Reading a nanobody interface against a DUF465 protein

The starting design is a 126-residue nanobody that sits against helices of its target, a DUF465 domain-containing protein from Rhodocyclales. Plausible as they may look, all the structures and binding effects here are predictions, with nothing measured.

Target sequence: MSDMFEEAINLRHRLDVLRAEHRELDNAISRLSCAPDEDELAMRRLKKRKLIVRDRITLIERVLRPESPA

Starting nanobody: QVQLVESGGGLVQAGGSLRLSCAASGNTSGVVRVGWYRQTPGSQRELVATINLAIPGSAGNTNYVDSVKGRFTISGDNAKNTVYLQMSSLKPEDTAVYYCNLLKLDLELVRLYEYWGQGTQVTVSS

Predicted starting complex, target first:
């Protein structure tokens, strides 16, 4: 059903969205670390989310990278 | 699950041509790369040609090993879920078992899955 090139365009869009989310998570973690009485559970949840987002970014980047530079 | 079936191999004289076909069946959603590899007895399987389906064709989405550039062309037919390898100007060193390969991305599970066909023999006589 989908065109192969449409999938490629979708992955680049997904990558941009994930990169923005990663940046927002970085900022949120930074703000919480500057407030020593902040909720420790909230910090753990943000860090877990950040790892998931980073792993998805890495996987998409591997797919989009030109294969076999040999 | 995906199943890959190659066809089109055979015996051909040097300078001849063959077209290999690889029909994919099963759940082909999420396919990001397809390709052809080859193997001779006693050697490791070698990349021949790939299409990166996550890259637009206008940006250069095919890759070939140097020894086949200008002689082999990889292509696909989405309507038939089939990948082709057009081989021209065949040489005895192209003799090998040719395997179809398919890579699927599952972004939710953060995994890549790789599938192989059974292989088709290509023999080029001098």

Numbering runs sequentially along each chain, without an antibody scheme. The nanobody's CDR3 loop lays Leu105, Leu107, Val110 and Leu112 across a patch formed by target Leu11, Asp55, Arg56, Leu59 and Ile60. In CDR1, Val32 touches target Val63, while Arg33 hydrogen-bonds to the backbone of Val63 and Arg65 and forms a salt bridge with Glu67. In CDR2, Thr50 bonds to target Glu67, Asn52 bonds to the Val63 backbone, and Ala54 meets Leu11.

Every mutation is in the nanobody. Each candidate is built from and compared with the reference, the best design so far.

What happens with T28R in CDR1 and V110P in CDR3? Predicted binding is stronger, and this candidate becomes the reference. Thr28 has no lasting contact, and Arg28 only grazes target Met4. Pro110 keeps valine's contacts with target Asp55 and Arg56 and adds Leu59. Its ring may both fill space and stiffen the loop, though the paired mutations share the credit.

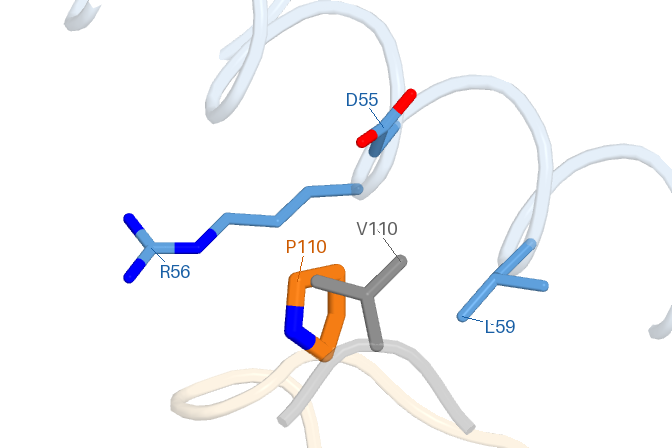
V110P beside target Asp55, Arg56 and Leu59, with the old side chain gray, the new one orange and target residues blue. In every panel, a dashed line is a polar contact in that particular model; some don't hold up in repeat predictions, and the text doesn't count them.

Does rearranging two CDR3 side chains, through L105I and L107I, matter? The candidate is superior by the score, and both mutations carry forward. Position 105 keeps target Leu59 and trades Leu11 for Ile60. Position 107 picks up Leu11 while retaining Arg14, Arg56, Ile60 and its backbone hydrogen bond to Arg56. Isoleucine branches closer to the backbone than leucine, a shape that seems to suit this patch.

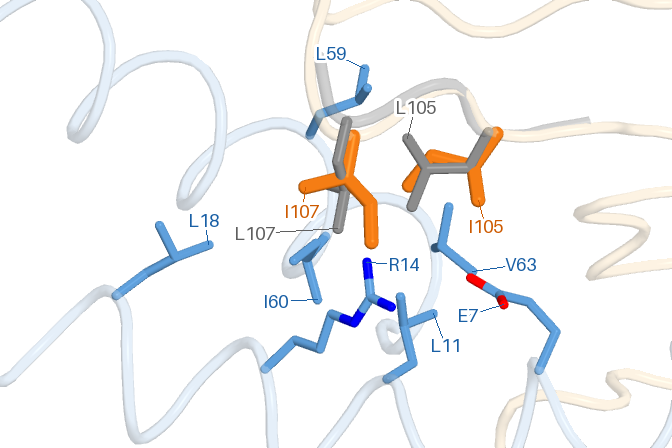
L105I and L107I among target Leu11, Arg14, Leu59 and Ile60.

How do the reversions R28T and I105L fare? The candidate is less likely to bind, by the model, so the reference stands. Thr28 brushes target Met4 just as arginine does. Leu105 regains Leu11 but gives up Ile60, which may be a poor exchange when nanobody Ile107 already covers Leu11. A new bond from nanobody Asn81 to the target's Met4 backbone does not make up the difference.

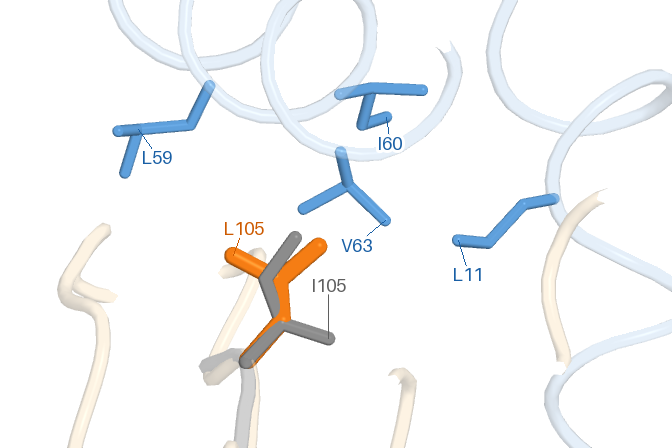
I105L with target Leu11, Leu59, Ile60 and Val63.

What about R33M in CDR1 together with I107R? Predicted binding is much weaker, and no reliable bound arrangement emerges. Methionine cannot make Arg33's salt bridge to target Glu67. Arginine at 107 would bring positive charge into a site lined by target Leu11 and Ile60 and flanked by Arg14 and Arg56. Repulsion is a reasonable guess, but there are no new contacts to check it against.

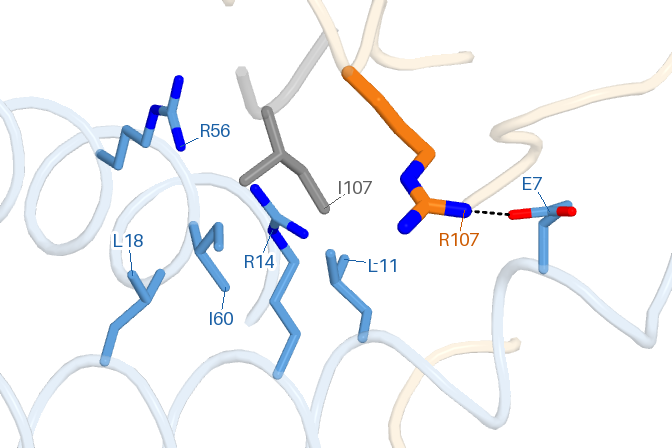
I107R and the target's Leu11, Arg14, Arg56 and Ile60.

Where do R33Y and the CDR3 mutation E108Q lead? They are predicted to destabilize the complex and are dropped. Tyr33 lies against target Val63, Ser68 and Pro69 and still bonds to the Arg65 backbone, but the Glu67 salt bridge is gone. Gln108 replaces glutamate's salt bridge to target Arg56 with a neutral hydrogen bond. Losing both charge pairs may be the cost, and nanobody Ile107 also slips off target Arg14.

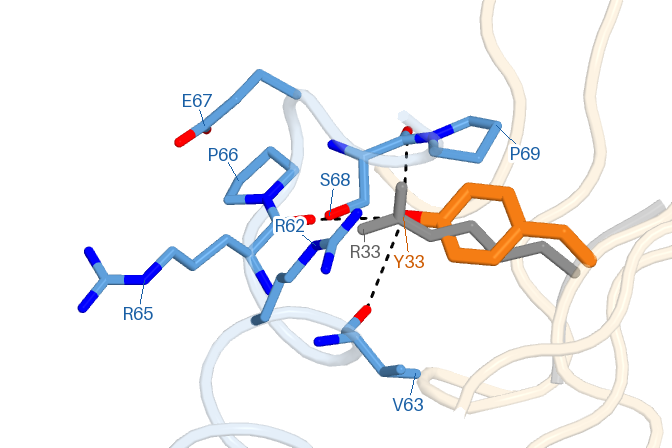
R33Y near target Val63, Arg65, Glu67, Ser68 and Pro69.

Suppose the mutations are L53N in CDR2 and L112P in CDR3? The candidate is far inferior by the score, and the model cannot place it with confidence. In the reference, Leu53 rests on target Phe5, and Leu112 on Leu59 and Val63. Asparagine brings a polar amide to an oily neighbor, while proline shortens the side chain and constrains the backbone. Either could be responsible.

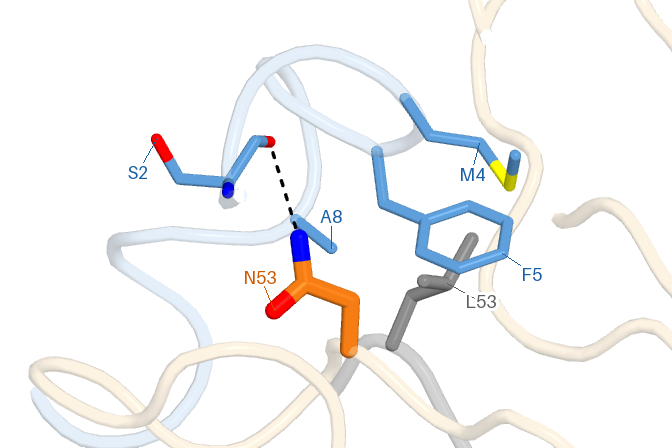
L53N alongside target Met4, Phe5 and Ala8.

What follows from R28I with I107L? Predicted binding weakens, leaving the reference unchanged. Ile28 makes firmer contact with target Met4 than arginine does. Leu107, however, holds only Arg56 and Ile60, letting go of Leu11 and Arg14. The lost reach toward that helix probably outweighs the gain at Met4.

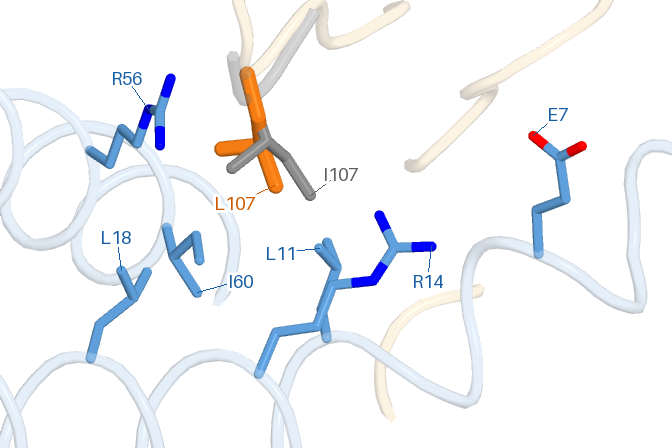
I107L amid target Leu11, Arg14, Arg56 and Ile60.

And if I107L is paired with R111N, also in CDR3? By the model, this candidate too is less likely to bind. Leu107 again loses target Leu11 and Arg14, while Asn111 skims Leu59 much as arginine does. Nanobody Glu108 also loses its backbone hydrogen bond to target Arg56, suggesting that the loop sits less snugly.

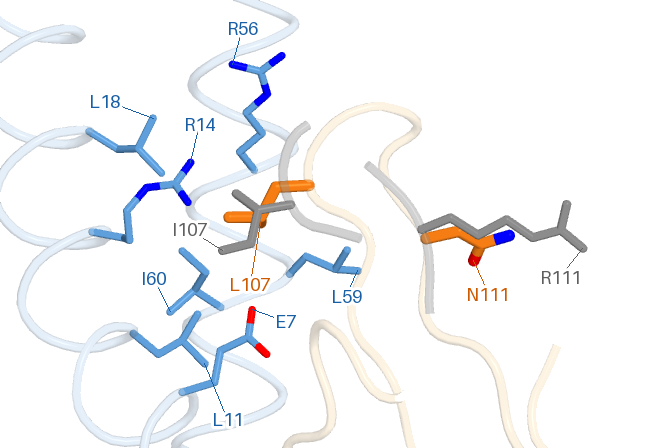
I107L and R111N with target Leu11, Arg14, Arg56 and Leu59.

How does the complex respond to R33E and the CDR2 mutation N52L? The pair is predicted to destabilize it. Glu33 carries the same charge as target Glu67 and keeps none of arginine's contacts. Leu52 cannot make asparagine's hydrogen bond to the target's Val63 backbone and only brushes Val63 and Leu64. Polar links at this helix end are thus given up with little in return.

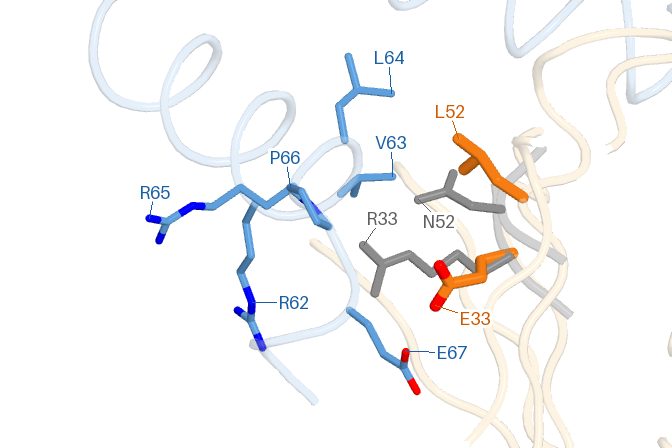
R33E and N52L by target Val63, Leu64, Arg65 and Glu67.

What do I105Y and E108D do to the CDR3 contact? The candidate is much less likely to bind, by the model, which finds no convincing way to seat it. Tyrosine may be too bulky for the place Ile105 fills against target Leu59 and Ile60. Aspartate keeps Glu108's charge but has less reach toward target Arg56. Neither explanation can be singled out.

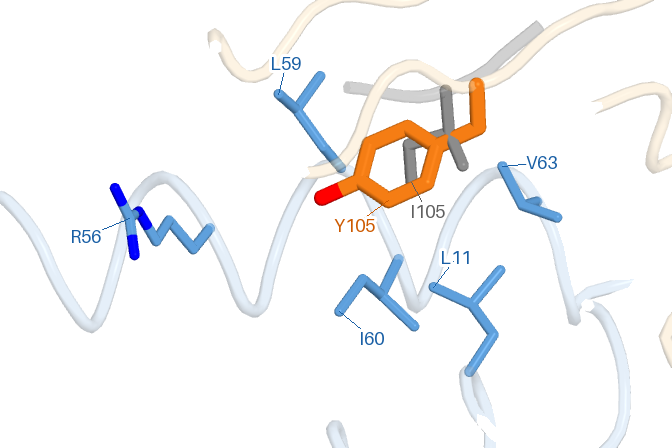
I105Y facing target Leu11, Leu59, Ile60 and Val63.

Next, what of I107L with the nearby L109R? The result is inferior by the score. Neither leucine nor arginine at 109 engages the target consistently. Leu107 keeps target Arg14 this time but still misses Leu11, and nanobody Glu108 again loses its backbone bond to Arg56. Losing Leu11 is common to these I107L candidates, which points to that contact as a reason to favor isoleucine.

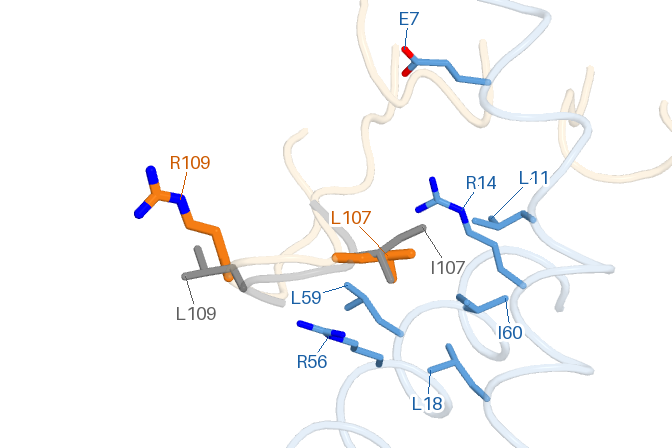
I107L and L109R around target Leu11, Arg14, Arg56 and Ile60.

What changes with R28T and the CDR2 mutation G57D? Predicted binding is about the same, and the reference is kept. Thr28 lightly touches target Ser2 and Met4, while position 57 has no stable contact as glycine or aspartate. Unless the effects cancel, both sites are tolerant, which hints that the earlier differences involving position 28 came mainly from the accompanying mutations.

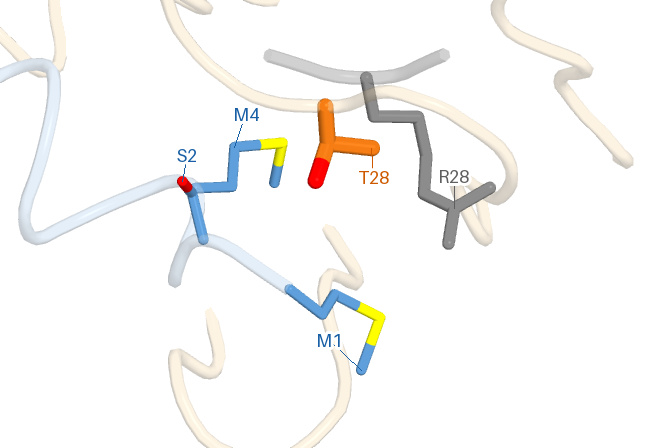
R28T next to target Met1, Ser2 and Met4.

What comes of trimming CDR3 with R111S and L112G? Predicted binding is weaker. Ser111, like arginine, scarcely meets target Leu59. Gly112 lacks the side chain with which leucine covers Leu59 and Val63, and only a faint Leu59 contact remains. Nanobody Ile105 shifts onto target Leu11 and Val63 and off Ile60, apparently without repairing the gap.

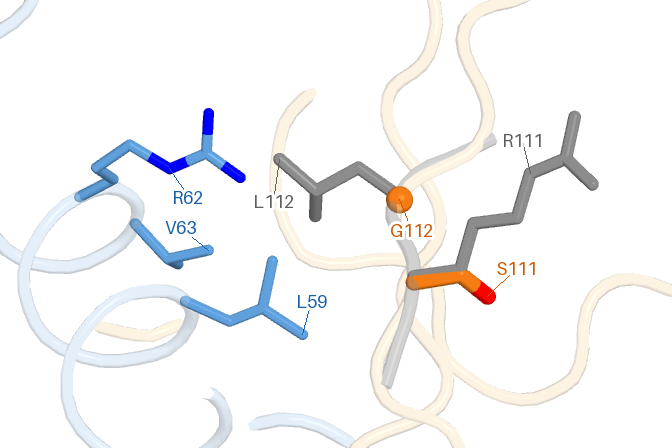
R111S and L112G opposite target Leu59, Arg62 and Val63.

How about larger side chains, with V32F in CDR1 and A54W in CDR2? They are predicted to destabilize the complex. Phe32 keeps valine's contact with target Val63, and Trp54 adds Leu64 to alanine's Leu11. Yet nanobody Arg33 and Asn52 lose their hydrogen bonds to the backbone of target Arg65 and Val63, respectively. The rings may be holding the loops away from the helix end.

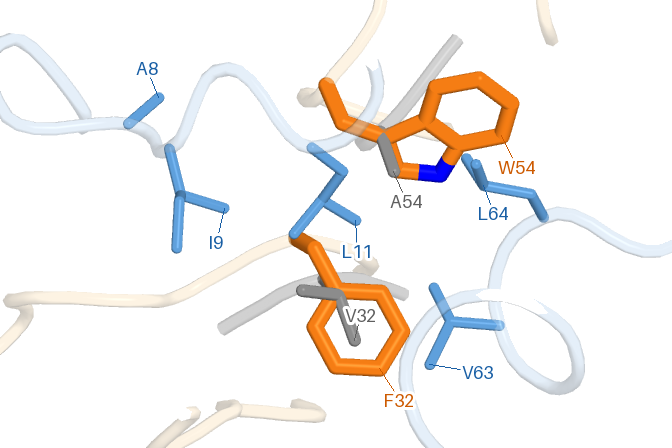
V32F and A54W with target Leu11, Val63 and Leu64.

What is the effect of R33S and L53A? The candidate is less likely to bind, by the model. Ser33 makes no lasting contact, forfeiting arginine's backbone bonds and its salt bridge to target Glu67. Ala53 exchanges leucine's firm contact with target Phe5 for light touches on Phe5, Ala8 and Ile9. Nothing substantial appears to replace what is removed.

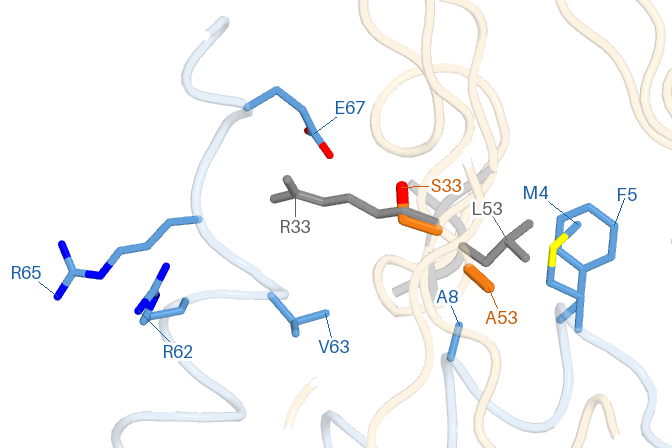
R33S and L53A near target Phe5, Ala8, Arg65 and Glu67.

How does R28I perform alongside I105V? It is inferior by the score. Ile28 again settles against target Met4, but Val105, one carbon smaller than isoleucine, keeps Leu59 and loses Ile60. Leucine at 105 also misses Ile60, so reaching both target residues seems to be isoleucine's advantage.

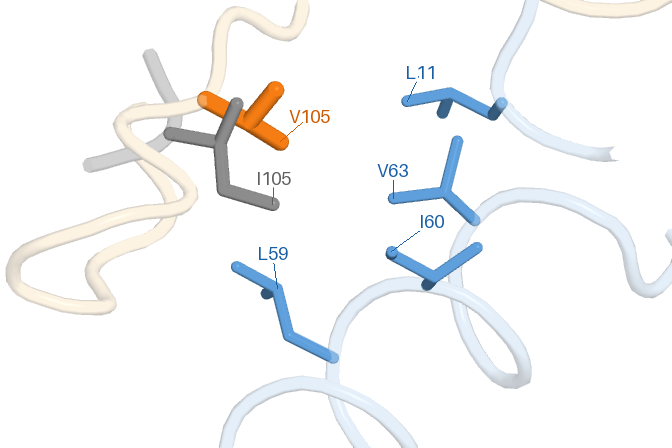
I105V beside target Leu11, Leu59, Ile60 and Val63.

What do R33K and L53G bring? Predicted binding is stronger, and the candidate becomes the reference. Lys33 gives up arginine's backbone bonds and Glu67 salt bridge and just grazes target Phe5. Gly53 trades leucine's hold on Phe5 for light contact with Phe5, Ala8 and Ile9. The gains lie elsewhere: nanobody Val31 and Val34 now meet target Phe5, which leaves framework Asn78, and Val32 reaches Ala8. Removing the side chain at 53 may let Phe5 settle against CDR1. Alanine with Ser33 shows no such gains, so the effect may need glycine, lysine or both.

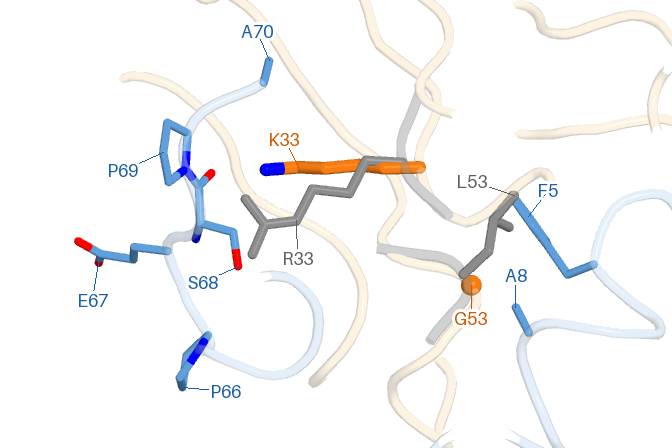
R33K and L53G with target Phe5, Ala8 and Glu67.

This candidate is the best overall. It carries T28R, R33K, L53G, L105I, L107I and V110P and is far superior to the start by the score, though its predicted interface is only moderately confident.

Final nanobody: QVQLVESGGGLVQAGGSLRLSCAASGNRSGVVKVGWYRQTPGSQRELVATINGAIPGSAGNTNYVDSVKGRFTISGDNAKNTVYLQMSSLKPEDTAVYYCNLLKIDIELPRLYEYWGQGTQVTVSS

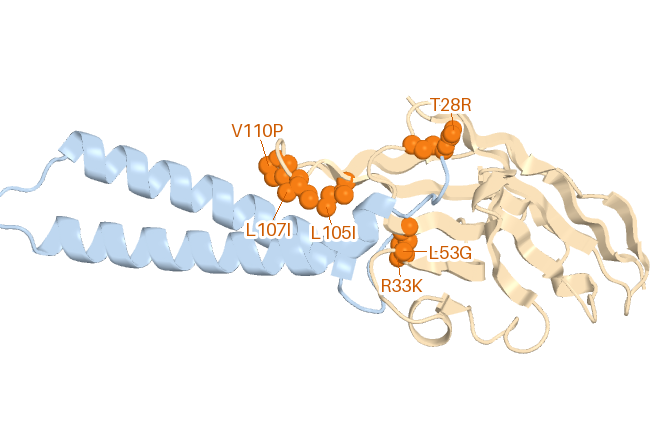
The whole final complex, with the target pale blue, the nanobody pale orange and side chains that differ from the start as orange spheres.

So what does this target want? The predictions favor closely fitted hydrophobic side chains in CDR3. In the final model, Ile105 covers target Leu11, Leu59 and Ile60, and Ile107 spans Leu11, Arg14, Arg56 and Ile60. Pro110 and Leu112 extend the contact over Asp55, Leu59 and Val63, while the backbone at 107 and 108 hydrogen-bonds to Arg56. Glutamate is the best-supported choice at 108.

They also favor a nonpolar cradle for the target's N-terminal end. Nanobody Val31, Val34 and Ile51 surround target Phe5, with Gly53 paired with Lys33 apparently making room. Val31 and framework Val83 meet target Met4, and Val32 touches Ala8 and Val63. Hydrogen bonds from nanobody Gly30 to Glu7, Asn78 to Asp3 and the Met4 backbone, and Asn52 to the Val63 backbone complete the interface.

Although each is tested only in a pair, the predictions argue against leucine, valine or tyrosine at 105, leucine or arginine at 107, glycine or proline at 112, leucine at 52, and large rings at 32 and 54. Positions 28 and 57 look more forgiving, and the salt bridge to target Glu67 appears expendable when contacts around Phe5 take its place.